The binder covered a largely hydrophobic surface on an aldehyde-activating protein from Gammaproteobacteria, where several strands and their neighbouring loops meet a helix near the end of the chain. Aromatic side chains lay across this patch, with polar and charged groups among them.

The target sequence was: MKGQCLCKAVTIETADNQELHACHCNNCRTWGGSAGFTTMVQGIKTDNADNIASFQLVEWGTRNFCKTCGTHLYFHQLGTDNYYLSAGLFDDVKFELKSQIFIDKKACYYELANDTPKLTEAEFIAMVTGQ

The starting binder, an 80-residue miniprotein with three helices, was: QQQEDEEELTRLEKILEFLIWMAENHGASPALIKALKRLLKRMKKLLKRMKKNGASPEDINMLKAMIKRAEELIEELENQ

Here is the predicted structure of the unmutated complex.
Amino acid sequence: MKGQCLCKAVTIETADNQELHACHCNNCRTWGGSAGFTTMVQGIKTDNADNIASFQLVEWGTRNFCKTCGTHLYFHQLGTDNYYLSAGLFDDVKFELKSQIFIDKKACYYELANDTPKLTEAEFIAMVTGQ
Amino acid sequence: QQQEDEEELTRLEKILEFLIWMAENHGASPALIKALKRLLKRMKKLLKRMKKNGASPEDINMLKAMIKRAEELIEELENQ
Repeated sequence: MKGQCLCKAVTIETADNQELHACHCNNCRTWGGSAGFTTMVQGIKTDNADNIASFQLVEWGTRNFCKTCGTHLYFHQLGTDNYYLSAGLFDDVKFELKSQIFIDKKACYYELANDTPKLTEAEFIAMVTGQ
Repeated sequence: QQQEDEEELTRLEKILEFLIWMAENHGASPALIKALKRLLKRMKKLLKRMKKNGASPEDINMLKAMIKRAEELIEELENQ
């Protein structure tokens, strides 16, 4: 699947993944201005790596965006091929929202009409770690 | 025995990668710190078993590095 930033200076190409998760945590809302709608993929290709800026809050990952238009592209978990891509980059992909995570940290000013599982942070951690 | 230990090492590495991602993307929380501490106990138990069973130096060193990384992450998150 192929996606673009708003100004089209950066194109991202990766393997298909139509599954989305919405994250309601403070960091996602501060970074994107809203709940974070992302899909996880392994490996990306870009036509314009030099036009991608990175911000690193902590040592283990970067938040990456277009230098020209500021479009938020992906979170990269450093030391891995794991990339969490913004759904809005991909016009032709029919994403399905599979879950909402960090529902216990959600701001009170919005609701999603989608009927999905809603996980607290503790529930999400327990589910992924098998605890 | 060695095959089971190697599979557990791989599983614990994947869990550590997930918890690091959680810390990076979502910040510190009591649930995250608790999960890291449980992972640390499992890694230390595996390290003792691997040393007793004569695992390769490479696997032992990898697991020691994972333990150090988990300890450093716990300390950093507790200071946030």

Every structure and outcome here came from computation, and no affinity was measured. Each variant was compared with its parent, the best design up to that point.

Binding with histidine in place of Glu24 and glycine in place of His26 was predicted to be weaker. On the binder's first helix, Glu24 had lain against the target's Val58, Trp60 and Phe75, and His26 against its Cys25 and Phe102. Glycine removes a side chain and tends to destabilize helices, but the variant could not be placed reliably, so the cause stayed uncertain.

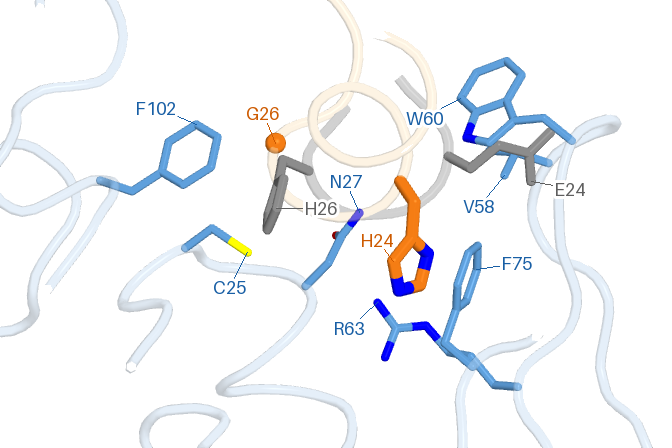
Histidine for Glu24 and glycine for His26 near the target's Trp60, Phe75 and Phe102, with old side chains gray, new ones orange and target residues blue. Only one of the repeated predictions is pictured each time, with dashes for its possible hydrogen bonds; the discussion ignores those that don't recur across predictions.

The binder received tryptophan in place of Leu32 and histidine in place of Leu73, and predicted binding declined. Leu32, on the second helix, had met the target's Ile125, while Leu73, on the third, had met its Trp60. Added bulk or polarity may have disturbed these hydrophobic contacts, though again no dependable complex emerged.

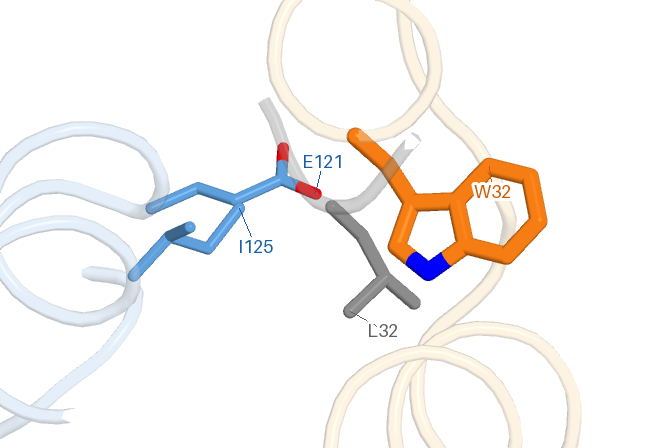
Tryptophan for Leu32, with the target's Glu121 and Ile125.

With alanine in place of Glu24 and lysine in place of Asn25, the predicted affinity was far higher. Ala24 kept only the contact with the target's Trp60. Lys25 lay against the target's Phe75 and, unlike asparagine, also Tyr84, while its backbone hydrogen-bonded to Asn27 and Arg63. The binder's Trp21 also reached the target's Phe124. Lysine's long hydrocarbon stem suits aromatic rings, and removing a carboxylate from hydrophobic surroundings may also have helped. Both substitutions were carried into the new parent.

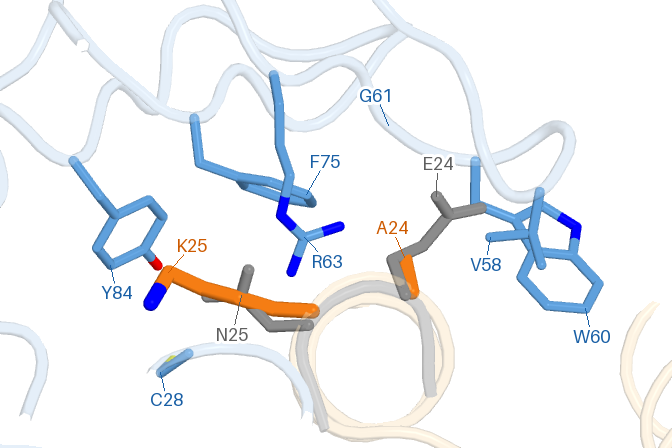
Alanine for Glu24 and lysine for Asn25, with the target's Trp60, Arg63, Phe75 and Tyr84.

Arginine in place of Lys14, alanine in place of Leu32 and arginine in place of Glu72 compromised the predicted affinity. Position 14 stayed off the interface, and Arg72 gained a salt bridge to the target's Glu59. Position 32 only grazed the target's Glu121 and Ile125 with either side chain. The loss of Ala23's contact with the target's Trp60 and Lys25's bond to its Asn27 may have contributed.

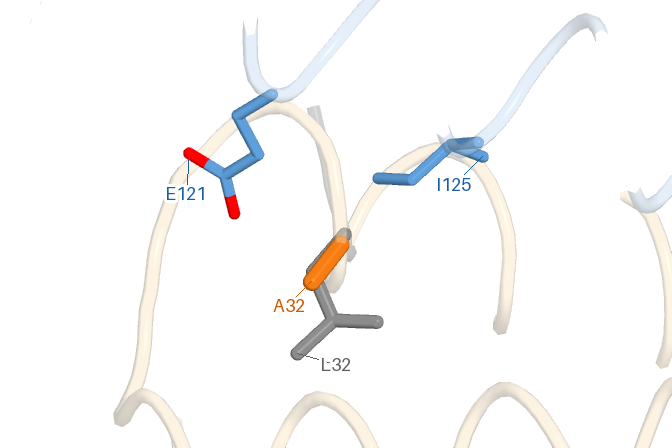
Alanine for Leu32, with the target's Glu121 and Ile125.

Binding with asparagine in place of Glu17, leucine in place of Met22 and glutamate in place of Lys25 was modelled as weaker. Asn17 kept a backbone bond to the target's Gln77 but gave up Thr80 and Asn82. Leu22 met the same target residues as methionine had: Phe102, Phe124 and Ile125. Glu25 lost the target's Tyr84, and its shorter, acidic side chain was plausibly a poorer partner for the rings there.

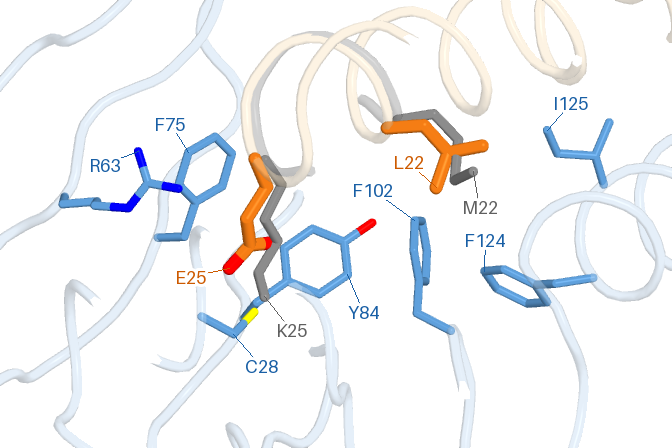
Glutamate for Lys25 and leucine for Met22, with the target's Phe75, Tyr84, Phe102 and Phe124.

The binder received asparagine in place of both Glu17 and Ala23, with methionine in place of Arg69, and predicted binding improved. Asn17 again kept only its backbone bond to the target's Gln77, and Asn23 just brushed its Val58. Met69, on the third helix, settled against the target's Trp60 as the binder's positions 23, 24 and 73 let go of it. The binder's Ala35 and Arg42 gained hydrogen bonds to the target's Gln131. Flexible, nonpolar methionine suits an indole ring, although its contribution was not isolated. This variant became the parent, with all three substitutions.

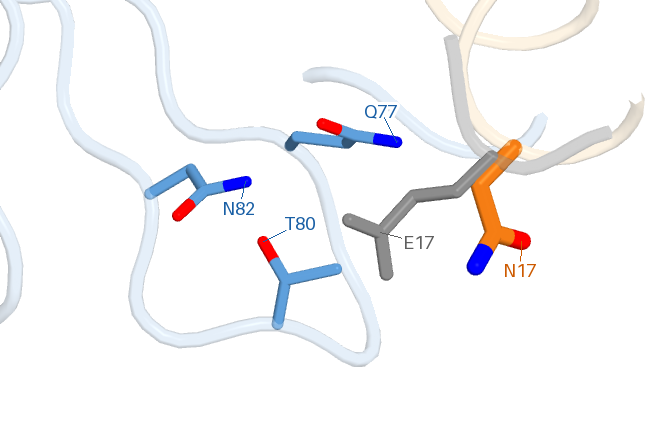
Asparagine for Glu17, with the target's Gln77, Thr80 and Asn82.

With leucine in place of Ile20, valine in place of Ala31 and methionine in place of Leu77, the predicted affinity was about the same. Leu20 made less contact with the target's Trp60, Val31 made more with its Glu121 and Ala122, and position 77 stayed clear. The bonds from Ala35 and Arg42 to the target's Gln131 vanished without evident cost, suggesting they mattered little. The parent was retained.

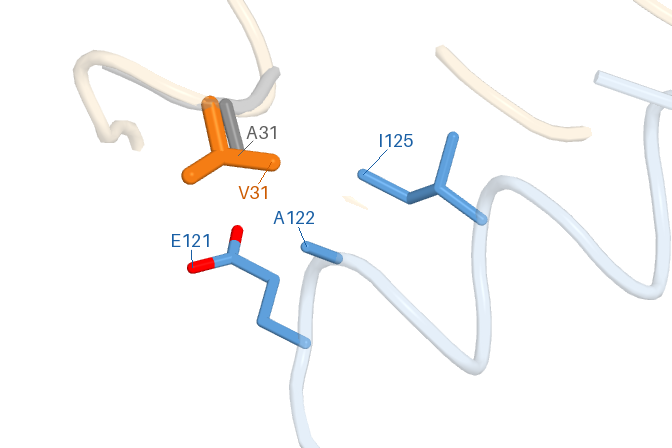
Valine for Ala31, with the target's Glu121, Ala122 and Ile125.

Leucine in place of Phe18 and glutamine in place of Lys25 severely compromised the predicted affinity. On the first helix, Phe18 had spanned the target's Phe124, Ile125, Val128 and Thr129, whereas the smaller leucine reached only Val128. Gln25 traded the target's Tyr84 for Cys28, and the binder's Trp21 lost its hydrogen bond to that tyrosine. Contact thus thinned on both the target's helix and its strands.

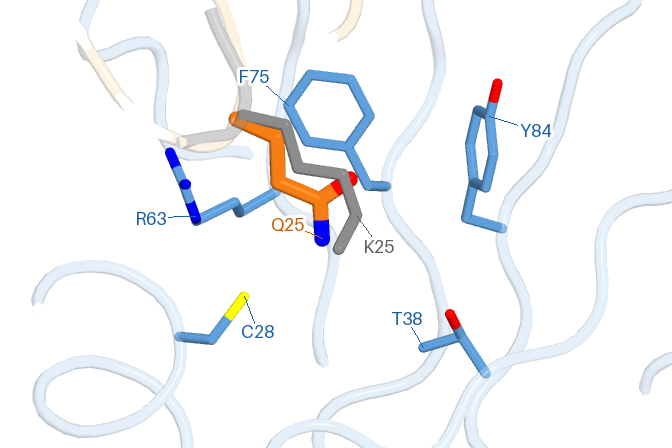
Glutamine for Lys25, with the target's Cys28, Arg63, Phe75 and Tyr84.

Binding with alanine in place of Leu32 and arginine in place of Glu72 was predicted to be much weaker. Arg72 again paired with the target's Glu59, so that salt bridge was not enough to yield a gain. Ala32 only skimmed the target's Ile125, and the binder's Trp21 lost contact with its Gln77. Leucine had made little contact itself, so its role may have been to support the binder's fold.

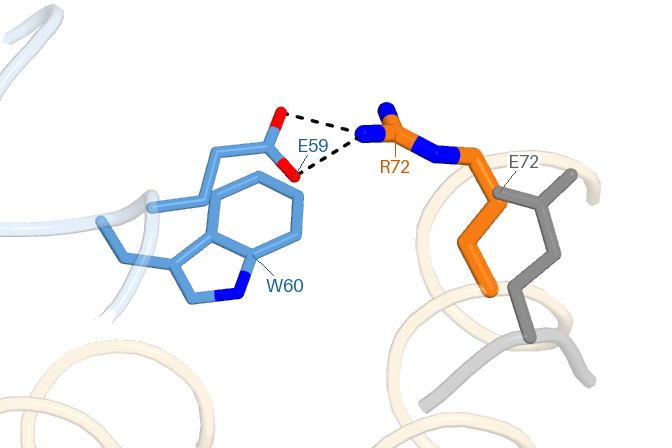
Arginine for Glu72, with the target's Glu59 and Trp60.

The binder received alanine in place of Leu32 and glutamine in place of Lys44, and predicted binding fell sharply. Position 44 made no lasting contact before or after, and position 32 kept its faint touch on the target's Glu121 and Ile125. The bonds from Ala35 and Arg42 to the target's Gln131 disappeared, but that had been tolerated before. The contacts did not explain so large a fall.

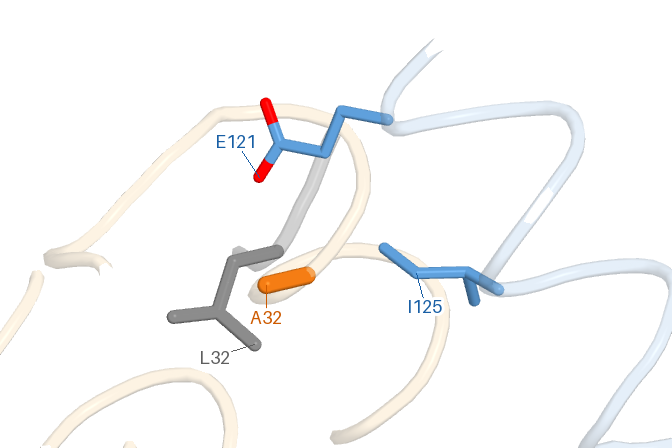
Alanine for Leu32, beside the target's Glu121 and Ile125.

With leucine in place of Ile20, alanine in place of Leu32 and leucine in place of Ala55, the expected affinity was far lower. Leu20 still rested on the target's Trp60, Ala32 remained at the margin, and Leu55 sat in a loop away from the interface. Since Leu20 had appeared in a neutral variant, suspicion fell more on the recurring Ala32.

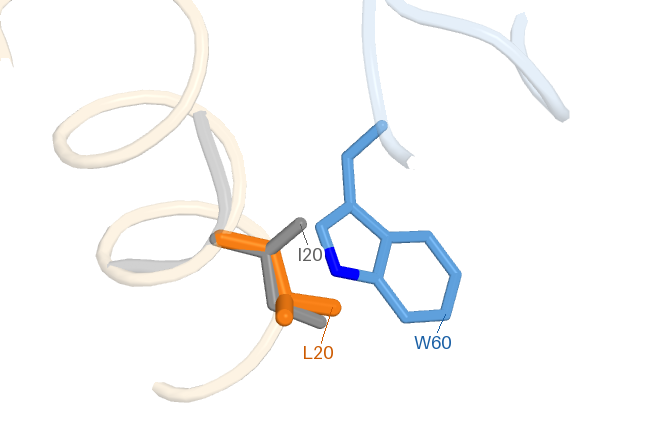
Leucine for Ile20, with the target's Trp60.

Leucine in place of Asn17, methionine in place of His26 and histidine in place of Leu32 greatly compromised the predicted affinity. Leu17 preserved the backbone bond to the target's Gln77, and His32 made only light contact. Met26 kept the target's Cys25 and Phe102 but exchanged Cys23 for Lys105. The binder's Phe18 and Met22 lost the target's Thr129 and Phe124 respectively, and Trp21 lost its bond to Tyr84, suggesting that the first helix sat less snugly.

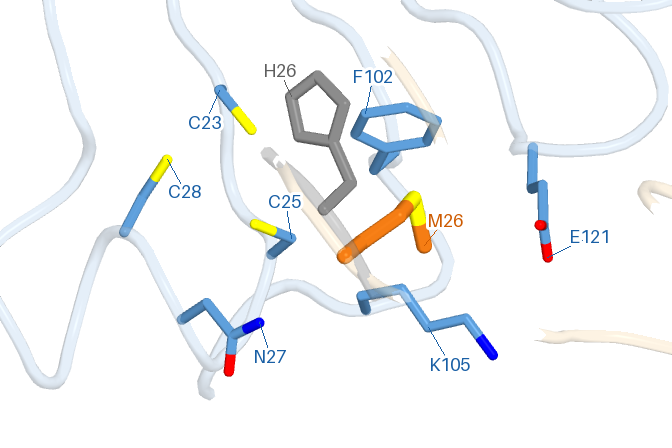
Methionine for His26, with the target's Cys23, Cys25, Phe102 and Lys105.

Binding with tyrosine in place of Phe18 and glutamate in place of Met22 was computed to be much weaker. Tyr18 merely grazed the target's Val128, and Glu22 kept its Phe124 but lost Phe102 and Ile125. The binder's Trp21 also left the target's Tyr84. Burying a hydroxyl or carboxylate against nonpolar side chains costs hydration, which probably made this pair a poor match.

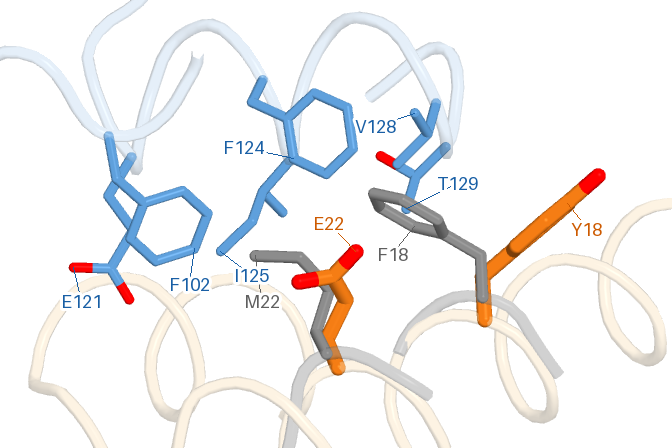
Tyrosine for Phe18 and glutamate for Met22, with the target's Phe102, Phe124, Ile125 and Val128.

The binder received valine in place of Ile15 and arginine in place of Lys25, and predicted binding declined. Val15 still met the target's Thr129. Arg25 retained lysine's contacts and added a hydrogen bond to the target's Thr38, while the second helix lost several contacts with its Gln131. The shorter valine or the bulkier guanidinium group might have fitted less well, but the contacts gave no clear answer.

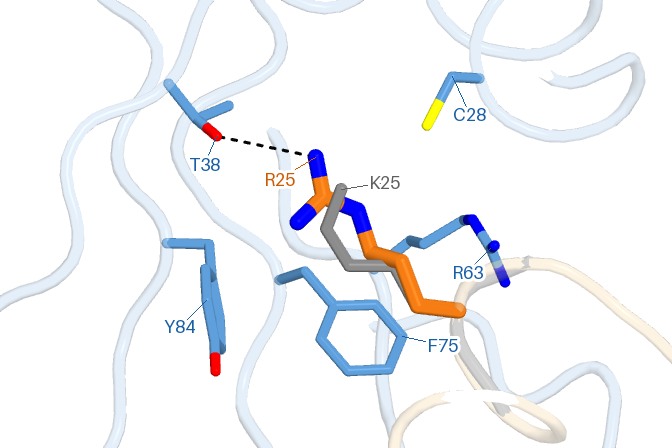
Arginine for Lys25, with the target's Thr38, Arg63, Phe75 and Tyr84.

With tryptophan in place of Met22 and leucine in place of Arg42, the predicted affinity was far lower. Trp22 kept methionine's partners and added the target's Ile101 and Glu121, while Leu42 no longer reached its Gln131. However, the binder's Asn17 lost its bond to the target's Gln77, and Trp21 lost both Phe124 and its bond to Tyr84. The large indole may have gained its contacts by displacing its neighbours.

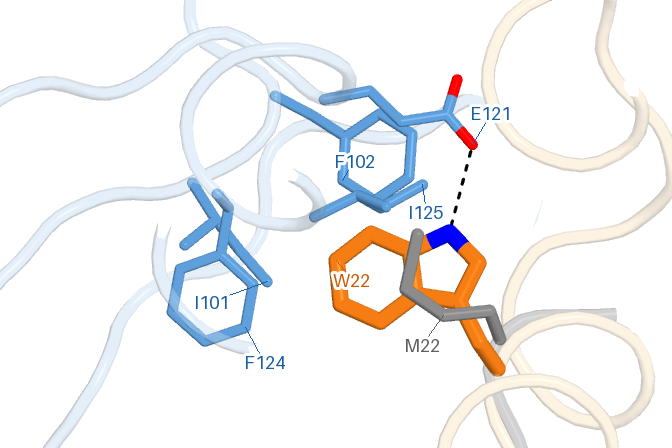
Tryptophan for Met22, with the target's Ile101, Phe102, Glu121, Phe124 and Ile125.

Threonine in place of Met22, histidine in place of Arg38 and alanine in place of Arg42 compromised the modelled affinity. Thr22 only just reached the target's Phe102 and seemed too short to fill methionine's space. His38 still touched the target's Gln131, but both arginines' hydrogen bonds to it were gone. The binder's Trp21 also shifted from the target's Tyr84 toward Trp60 and Thr80.

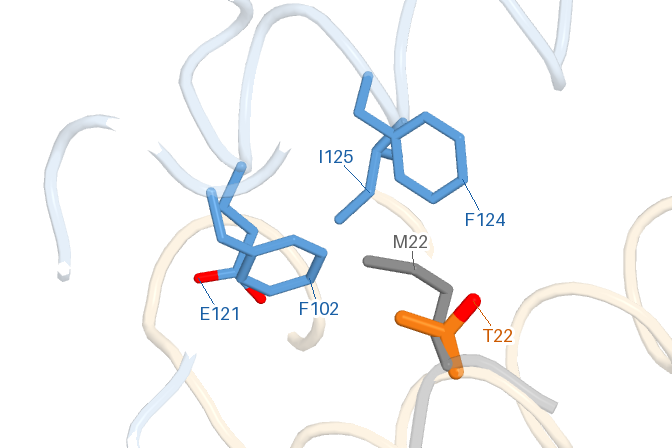
Threonine for Met22, with the target's Phe102, Phe124 and Ile125.

Binding with arginine in place of Asn17 and phenylalanine in place of Leu39 was predicted to be weaker. Arg17 lost the backbone bond to the target's Gln77, which glutamate, asparagine and leucine had each made, and only brushed its Gly79. Phe39 lost leucine's slight contact with the target's Gln131. Either larger side chain may have nudged the binder out of position.

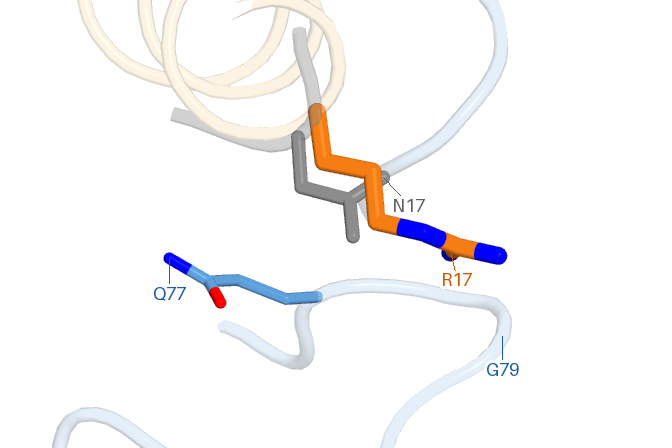
Arginine for Asn17, with the target's Gln77 and Gly79.

The binder received alanine in place of Glu6, alanine in place of Leu32 and lysine in place of Glu75, and predicted binding dropped steeply. Positions 6 and 75 stayed clear of the target, and Ala32 kept only a slight touch on its Ile125. Alanine at 32 had now accompanied losses with varied partners, supporting a structural role for leucine, although that substitution was never tested alone.

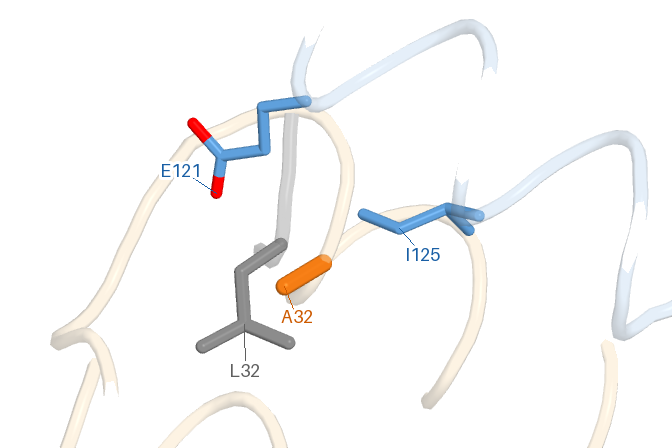
Alanine for Leu32, near the target's Glu121 and Ile125.

With tyrosine in place of Leu19, arginine in place of His26 and valine in place of Leu39, the expected affinity was far lower. The leucines had only skirted the target, whereas His26 had nestled against its Cys23, Cys25 and Phe102. A long, charged side chain may not suit that site, but without a trustworthy model of the complex no cause could be assigned.

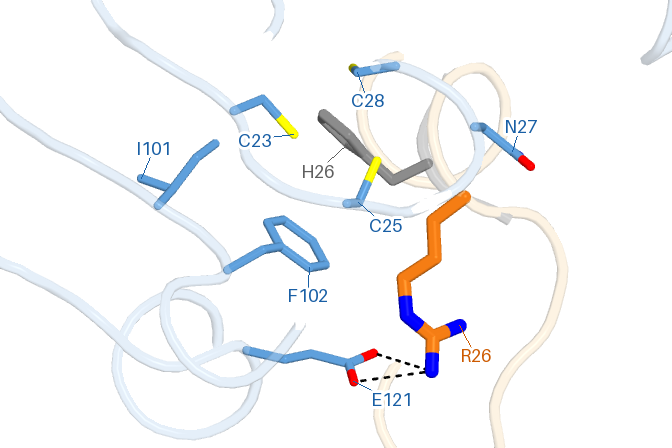
Arginine for His26, with the target's Cys23, Cys25 and Phe102.

The best design overall therefore carried Asn17, Asn23, Ala24, Lys25 and Met69. Its modelled interface was confident, and it was predicted to bind far better than the start.

Its sequence was: QQQEDEEELTRLEKILNFLIWMNAKHGASPALIKALKRLLKRMKKLLKRMKKNGASPEDINMLKAMIKMAEELIEELENQ

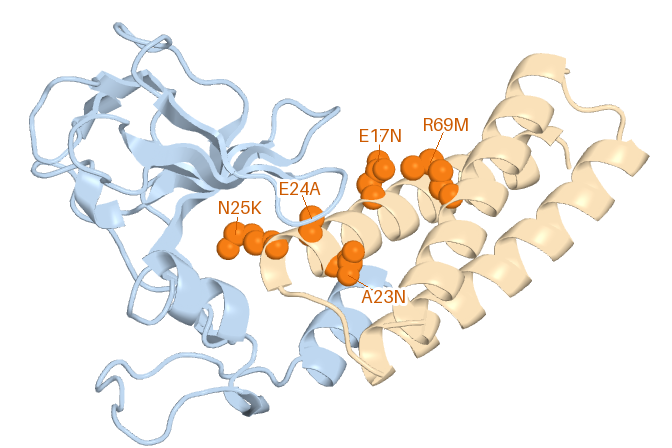
The final complex, with the target pale blue, the binder pale orange and side chains that differ from the start as orange spheres.

The predictions favored an interface carried by the binder's first helix, though substitutions always came in groups and individual roles remained inferences. Against the target's helix from Phe124 to Thr129, they favored a nonpolar ring, phenylalanine, at binder position 18 and a flexible hydrophobic chain, methionine, at 22. Against the target's Phe75 and Tyr84, they favored the binder's Trp21, with its hydrogen bond to the tyrosine, and Lys25 beside a small Ala24. The binder's His26 covered the target's Cys23, Cys25 and Phe102, its Ile20 and Met69 gave the target's Trp60 nonpolar partners, and its backbone at 17 held the target's Gln77.

The predictions also favored keeping the binder's Leu32 despite its slight contact. They argued against smaller or more polar residues at 18, short, charged or very bulky ones at 22, and replacing Lys25 or His26. Extra polar contacts at the rim, with the target's Glu59 or Gln131, appeared less valuable than a close fit over its hydrophobic centre.